Side-chain replacements in an antibody Fv directed at ribosomal protein uL24

The surface covered by this antibody Fv lay on the large ribosomal subunit protein uL24 of Sulfurisphaera tokodaii. It comprised a short helix bearing glutamines and a tyrosine, a strand with its adjoining loop, and a long, highly charged helix near the C-terminus. All structures and effects described here were computed with a structural model and, though plausible, have not been verified by experiment.

Target sequence: MVSHKPSKQRLLLYNLPKHQRHKLLTAKLSKELQQQYGIKRLAIRKGDTVKVMRGDKDVLNFEGKVVEVNRKTGRIAIEGLTRKKADGTPVYRWIHASKVIITKLDLSDAKRKEIIERKRKAREEYLKKKEQTTEAK

Starting Fv: VH: QVQLVQSGAEVKKPGASVKVSCKAFGYTSRFYLIHWVRQAPGQGLEWVGWINFYSGGTNYAQKFQGRVTMTRDTSISTAYMELSRLRSDDTAVYYCARRRYVQLYLDIWGQGTMVTVSS VL: DIQMTQSPSSVSASVGDRVTIACRASESVGNELNWYQQRPGKAPQLLIYAANKLHSGVPSRFSGSGSGTDFTLTINSLQPEDFATYYCQQTYSPTSTFGGGTKLEIK

Predicted complex (target, then binder):
Amino acid sequence: MVSHKPSKQRLLLYNLPKHQRHKLLTAKLSKELQQQYGIKRLAIRKGDTVKVMRGDKDVLNFEGKVVEVNRKTGRIAIEGLTRKKADGTPVYRWIHASKVIITKLDLSDAKRKEIIERKRKAREEYLKKKEQTTEAK
Amino acid sequence: QVQLVQSGAEVKKPGASVKVSCKAFGYTSRFYLIHWVRQAPGQGLEWVGWINFYSGGTNYAQKFQGRVTMTRDTSISTAYMELSRLRSDDTAVYYCARRRYVQLYLDIWGQGTMVTVSS
Amino acid sequence: DIQMTQSPSSVSASVGDRVTIACRASESVGNELNWYQQRPGKAPQLLIYAANKLHSGVPSRFSGSGSGTDFTLTINSLQPEDFATYYCQQTYSPTSTFGGGTKLEIK
Repeated sequence: MVSHKPSKQRLLLYNLPKHQRHKLLTAKLSKELQQQYGIKRLAIRKGDTVKVMRGDKDVLNFEGKVVEVNRKTGRIAIEGLTRKKADGTPVYRWIHASKVIITKLDLSDAKRKEIIERKRKAREEYLKKKEQTTEAK
Repeated sequence: QVQLVQSGAEVKKPGASVKVSCKAFGYTSRFYLIHWVRQAPGQGLEWVGWINFYSGGTNYAQKFQGRVTMTRDTSISTAYMELSRLRSDDTAVYYCARRRYVQLYLDIWGQGTMVTVSS
Repeated sequence: DIQMTQSPSSVSASVGDRVTIACRASESVGNELNWYQQRPGKAPQLLIYAANKLHSGVPSRFSGSGSGTDFTLTINSLQPEDFATYYCQQTYSPTSTFGGGTKLEIK
């Protein structure tokens, strides 16, 4: 019998998929932003500035503003980063979030500041506990 | 209450270096930035840079890159700014100011340290 | 670095007057703009953060507005203690910058 799992444990596992759904757009912050905000990673939003750190030669190191995000594919479109179709129509070159770093944040949304604050507090608590454990040894 | 107290005034000759200290009182967290801002006599505020007090990571204004070094000693809650190869136009009051990470403003300022560079 | 331009560089006004001070950024800073007041011989003090939010203890005669590249500080009904120099600051970039300042003098 496999279904003796408590409903509380099932509820916790169920809630994890929601967080995993948002991971596709998560990117590292630049070192400057990591130092400035006290966190390492954040989900990319439209309006952020990103720099491509991996990929084809023609996109590598491209830096620009995010104009669209696709949460299902984990890809973003960057202002000015396009290719031409056979008929000459420009279309965005979609870049996976894992290939970029965030170099500027759009903080116009107060909810985003709350998310950053929550992640910062969690990281600070983790670092405090790690230091106490190290000193006790 | 939280307070930043800076080291005393300095008189230096051109070509020398100066190191200004900024000690935090009444604040037990290490998770903040210390900004350094200077003001030449009769002039406006000029941002020099910041140091992350926890990690020691720094970011400097382009104008000061290569001449400024910011450090900190977490055991005595003190941040330092060192400016080398001093020139007469480095004469200014140097302020330290605290910024919490997500609160994007300088809420607590030190009293300022006058640095005079003259021959 | 994002350049911040304040205007005017100085303004003369009387107690009771309404004064506006402008700050322009060389590129968008969203709402990440602060205003500071500096009285002679004193360290700067925060007035407004996030473009339009009053810092604790700041009188309501101070207000801020704007977003993107253009910002305004307004002081209604000037009081004697308001004669000081005012600075804007952007914190959007990791390399923060200040405006050149606006000196408010008694007429």

Residues are numbered sequentially along each chain, not by an antibody convention, and those not assigned to the heavy or light chain belong to the target. Each mutant was made from and compared with the reference, the best design up to that point.

Heavy-chain W50H, in CDR-H2, left predicted affinity about the same. The tryptophan had rested against Q35 and Q36 on the short helix, whereas the smaller histidine only grazed Q35. Contacts gained elsewhere, including a salt bridge from heavy-chain R30 to E135, may have offset the loss. The replacement was not kept.

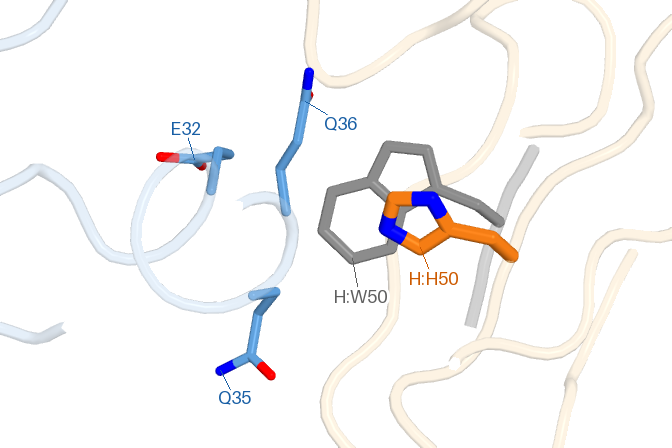
Heavy-chain W50H beside target E32, Q35 and Q36, with the old side chain in gray, the new one in orange and target residues in blue. In every panel, a dashed line is a polar contact in that particular model; the discussion ignores those that don't recur across predictions.

With heavy-chain F31Y, in CDR-H1, predicted binding was weaker. Phenylalanine had lain against E124, L127 and K128 on the long helix. Tyrosine retained the E124 contact and hydrogen-bonded to E131, but left L127 and K128. The new bond apparently did not repay the lost packing.

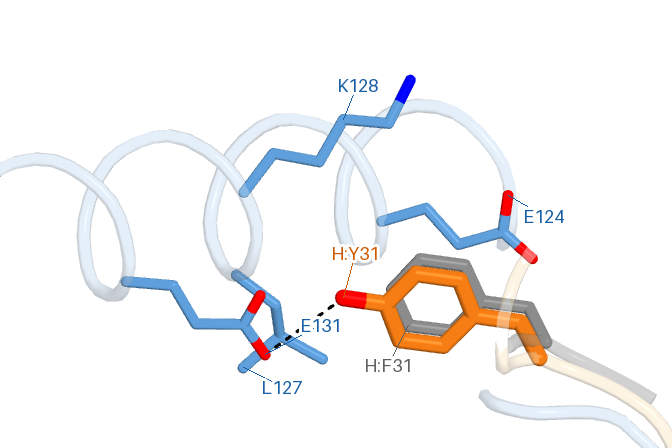
Heavy-chain F31Y with target E124, L127, K128 and E131.

Light-chain Y92E, in CDR-L3, gave a much lower predicted affinity. The tyrosine had packed against K104 on the strand. Although glutamate might be expected to pair with that lysine, the mutant could not be placed reliably on the target, so a need for the aromatic ring was only an inference.

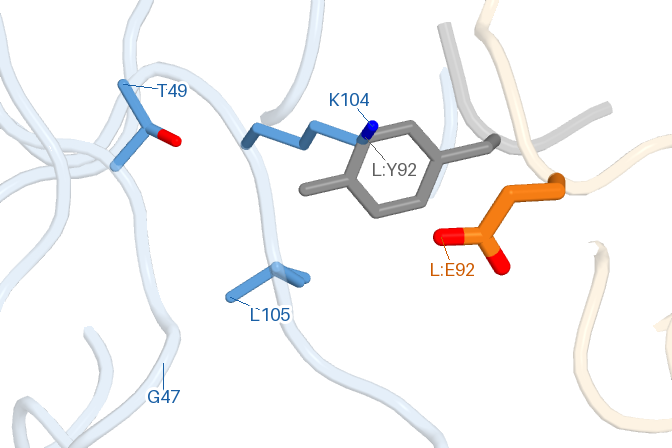
Light-chain Y92E with target G47, T49, K104 and L105.

The CDR-L1 replacement light-chain E32W was predicted to diminish binding. Glutamate had touched L107 and formed a salt bridge with K113. Tryptophan lay against both residues but carried no charge, which suggested that ion pairing was worth more here than added nonpolar surface.

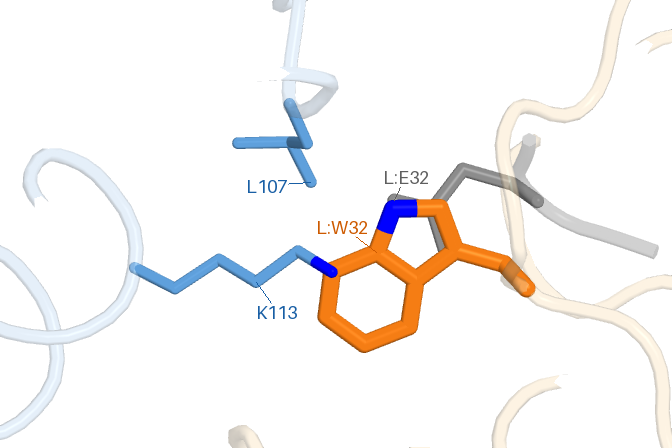
Light-chain E32W with target L107 and K113.

Heavy-chain V102K, in CDR-H3, made no appreciable difference to predicted binding. Lysine preserved the valine's packing against E117 and added a salt bridge to it. Other contacts shifted, with heavy-chain Y101 leaving Y37, and this or the cost of desolvating two charges may have cancelled the gain. Valine was retained.

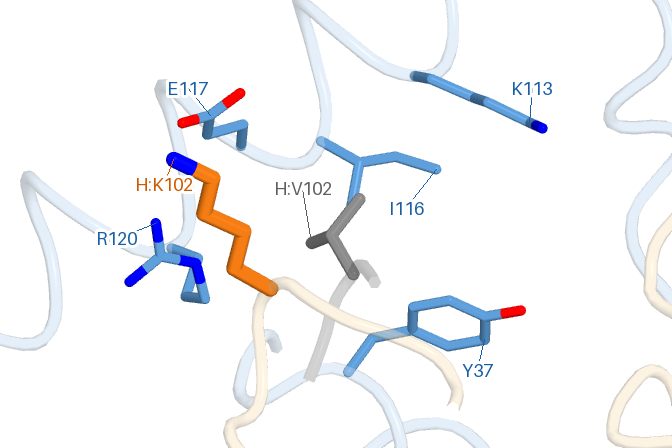
Heavy-chain V102K with target Y37, K113, I116, E117 and R120.

On introducing heavy-chain N52L into CDR-H2, the modelled interface deteriorated sharply. Asparagine had hydrogen-bonded to both the backbone and the side chain of Q35. Leucine is similar in size, but its side chain can make neither bond. This was a likely cause, although the mutant yielded no trustworthy complex to inspect.

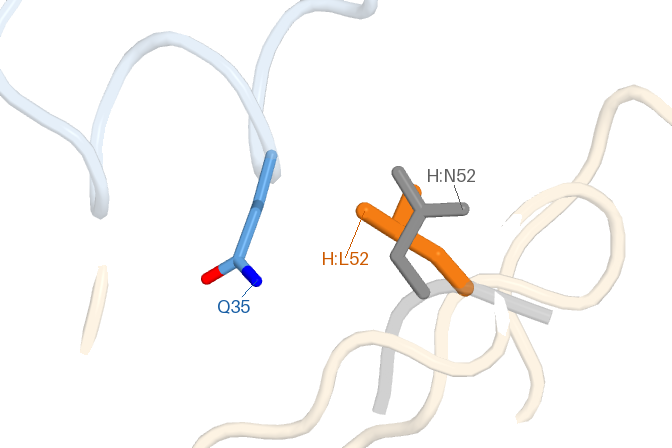
Heavy-chain N52L with target Q35.

Predicted affinity was lower for light-chain P94N, in CDR-L3. Proline had sat against target E32 and L33. Asparagine touched and hydrogen-bonded to the glutamate but lost the leucine, while heavy-chain Y101 came away from Y37 and G38. Proline's nonpolar ring, and perhaps its restraint of the loop, seemed the better fit.

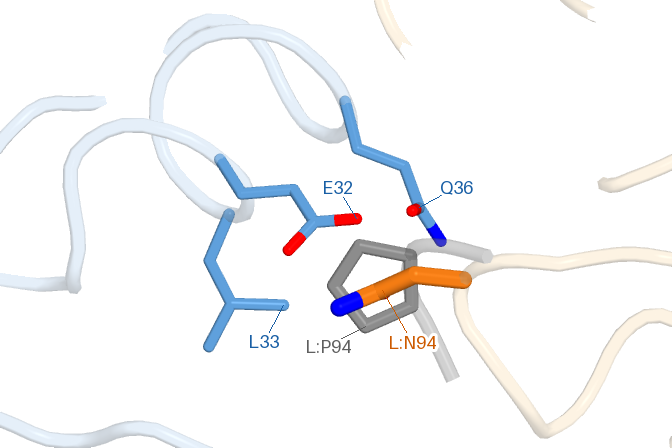
Light-chain P94N with target E32, L33 and Q36.

Heavy-chain N52S led to weaker predicted binding. Serine kept a hydrogen bond to the Q35 side chain but lacked the one to its backbone. Taken with the leucine mutant, this suggested a graded requirement: asparagine satisfied both partners, the shorter serine did part of the job, and a nonpolar side chain cost the most.

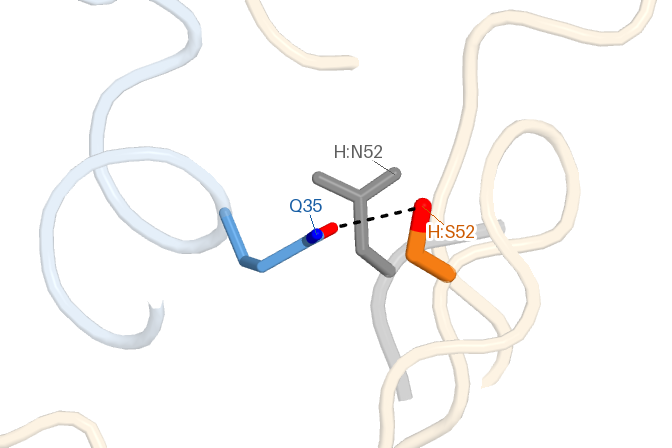
Heavy-chain N52S with target Q35.

The CDR-H3 replacement heavy-chain L104N was predicted to boost binding. Leucine had simply packed against Y37, whereas asparagine maintained that contact and added a hydrogen bond to the same tyrosine. The advantage probably arose because the polar interaction came with no sacrifice of existing contacts. This mutant became the reference.

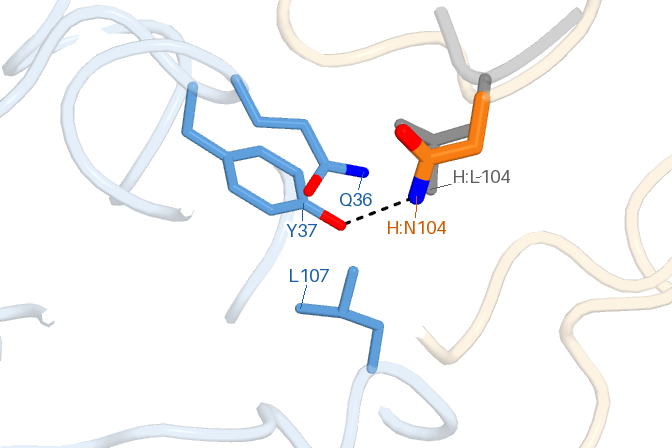
Heavy-chain L104N with target Q36, Y37 and L107.

Heavy-chain R30Y, in CDR-H1, had a lower predicted affinity than the new reference. Arginine had formed a salt bridge with E131, toward the far end of the long helix, and the neutral tyrosine scarcely reached that residue. Heavy-chain R99 also lost its hydrogen bond to the Q36 backbone, but the missing charge pair was the most direct explanation.

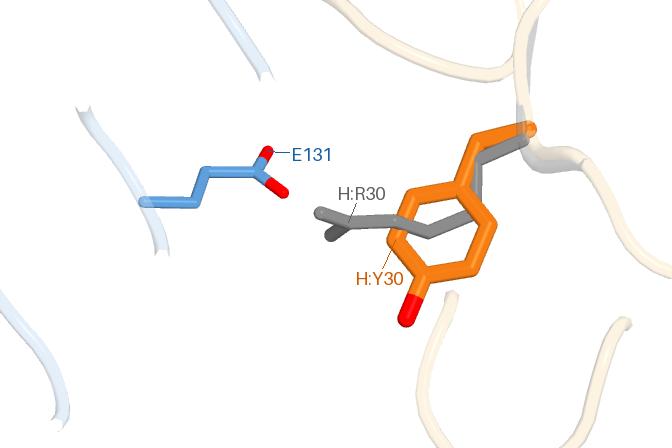
Heavy-chain R30Y with target E131.

With heavy-chain N104R, predicted binding was far weaker. Arginine reproduced the asparagine's interactions with Y37, reached L107 and hydrogen-bonded to the L105 backbone. Elsewhere, however, heavy-chain N52 lost its bond to the Q35 side chain, heavy-chain R99 its bond to the Q36 backbone, and heavy-chain F31 its contact with L127. Accommodating the long side chain may have shifted the Fv, so that a local gain became an overall loss.

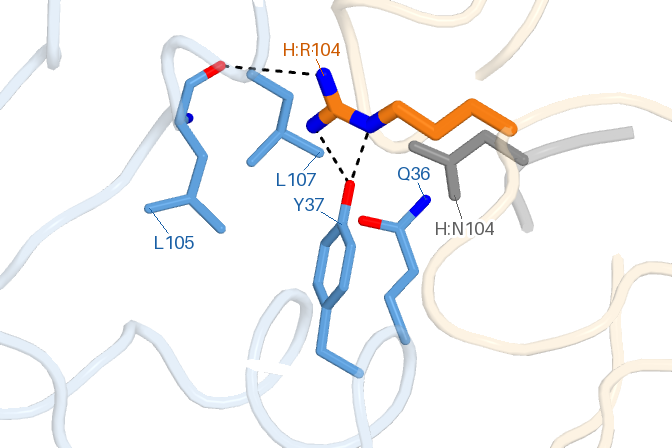
Heavy-chain N104R with target Q36, Y37, L105 and L107.

Heavy-chain V102F was predicted to diminish binding greatly. In the reference, valine nestled against K113, I116 and E117 on the long helix. A rigid aromatic ring may not have fitted where the flexible lysine had earlier been tolerated, but the mutant's placement was too uncertain to confirm this.

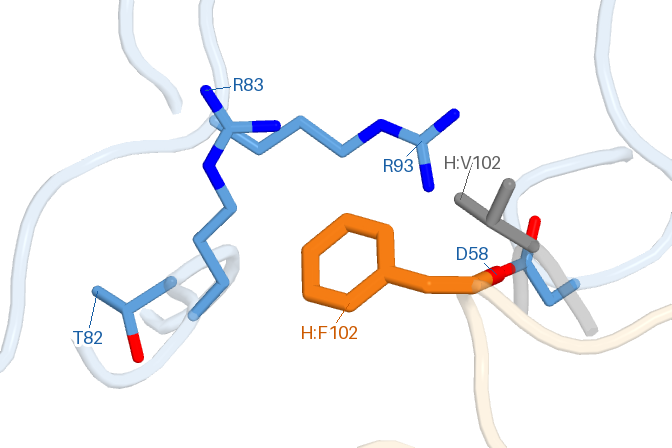
Heavy-chain V102F, with the reference binder superimposed on the mutant's pose, and target D58, T82, R83 and R93.

The modelled interface deteriorated with heavy-chain R30H. Histidine, shorter than arginine and mostly uncharged at neutral pH, gave up the E131 salt bridge and found no lasting partner. Heavy-chain Y54 lost its hydrogen bond to E131 as well. Both replacements of this arginine thus pointed to a need for reach and positive charge.

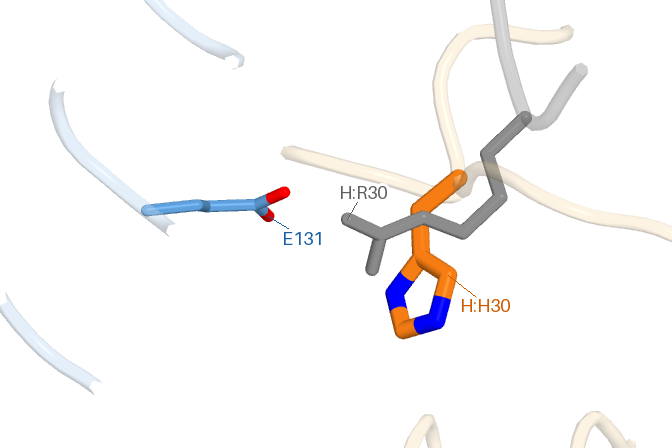
Heavy-chain R30H with target E131.

For heavy-chain F31R, predicted affinity was lower. Arginine formed a salt bridge with E124 but abandoned the phenylalanine's contacts with L127 and K128, and the neighbouring bridge from heavy-chain R30 to E131 disappeared. As with tyrosine, a polar interaction seemed a poor exchange for broad packing. Even a charged helix offers nonpolar surface, through its leucines and the hydrocarbon stems of its charged residues.

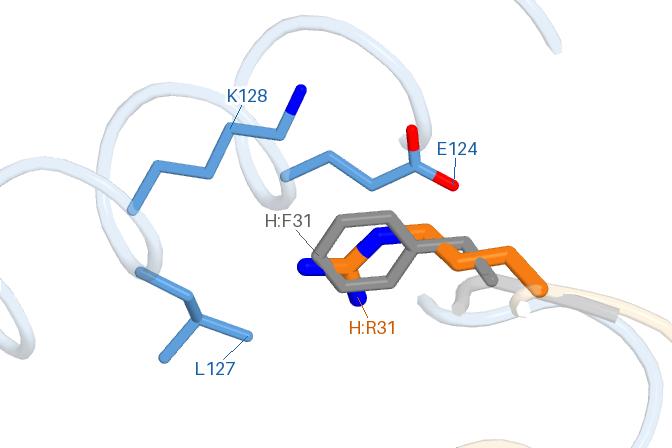
Heavy-chain F31R with target E124, L127 and K128.

The modelled interface improved with heavy-chain L106A, in CDR-H3. Neither leucine nor alanine made persistent contact with the target, so direct interactions did not explain the result. The smaller side chain may have let the loops settle differently: heavy-chain V102 gained contact with R120, and light-chain Y92 hydrogen-bonded to the L105 backbone. Meanwhile, heavy-chain L33 and R99 stopped packing against Q36, and heavy-chain N104 lost its bond to Y37. The replacement was carried forward alongside heavy-chain L104N.

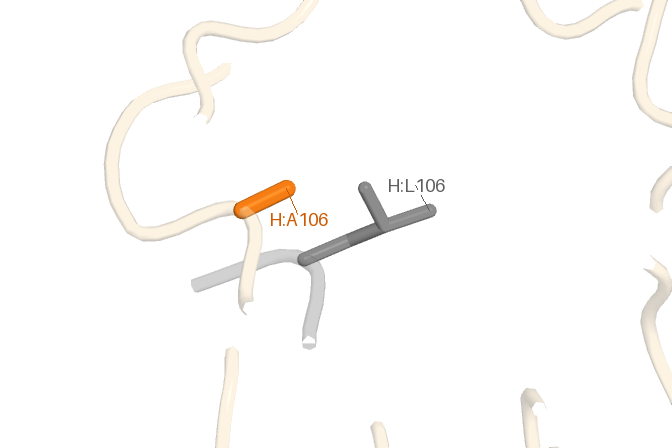
Heavy-chain L106A, with no target residue near enough to be shown.

Light-chain G30Y, in CDR-L1, gave stronger predicted binding. Glycine had made no stable contact, whereas tyrosine spread across the target loop formed by D106, L107 and S108. The backbone of light-chain Y92 also gained a hydrogen bond to Q36. The ring probably helped by enlarging the covered surface without displacing other interactions, and it was kept.

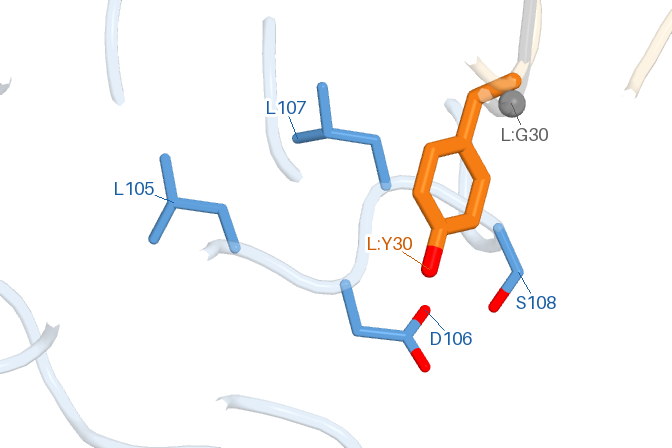
Light-chain G30Y with target L105, D106, L107 and S108.

The best design of the series combined heavy-chain L104N/L106A with light-chain G30Y. Its predicted affinity was much higher than that of the starting Fv, and its interface was modelled with confidence.

Final Fv: VH: QVQLVQSGAEVKKPGASVKVSCKAFGYTSRFYLIHWVRQAPGQGLEWVGWINFYSGGTNYAQKFQGRVTMTRDTSISTAYMELSRLRSDDTAVYYCARRRYVQNYADIWGQGTMVTVSS VL: DIQMTQSPSSVSASVGDRVTIACRASESVYNELNWYQQRPGKAPQLLIYAANKLHSGVPSRFSGSGSGTDFTLTINSLQPEDFATYYCQQTYSPTSTFGGGTKLEIK

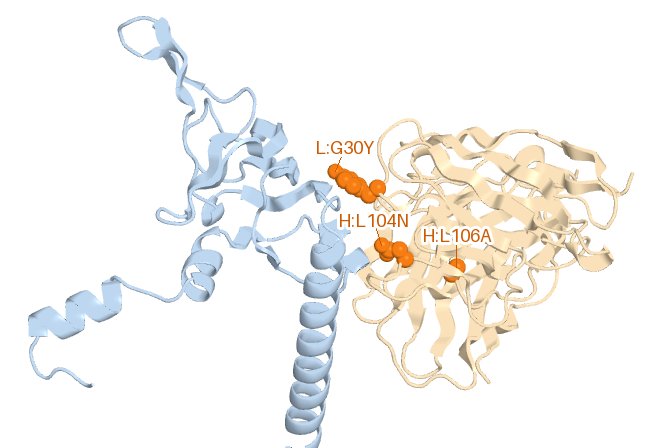
The whole final complex, with the target in pale blue, the binder in pale orange and the side chains that differ from the start as orange spheres.

Overall, the predictions favored a distinct chemistry for each part of this surface. On the short helix, they favored an amide at heavy-chain position 52 to bond with both the backbone and side chain of Q35, and proline at light-chain position 94 against target E32 and L33. On the long helix, they favored phenylalanine at heavy-chain position 31 and complementary charges toward either end, with heavy-chain R30 facing E131 and light-chain E32 facing K113. A compact valine sufficed at heavy-chain position 102. Over the strand and adjoining loop, they favored tyrosines at light-chain positions 30 and 92. Within CDR-H3, asparagine at heavy-chain position 104 and alanine at 106 were preferred, although neither held a steady target contact in the final model.

The replacements to avoid, by the same predictions, were those that put a bulky ring at heavy-chain position 102, arginine at heavy-chain 104, a nonpolar side chain at heavy-chain 52 or an acid at light-chain 92. Removing either flanking salt bridge was also disfavored, as was gaining a hydrogen bond or charge pair at the expense of existing packing.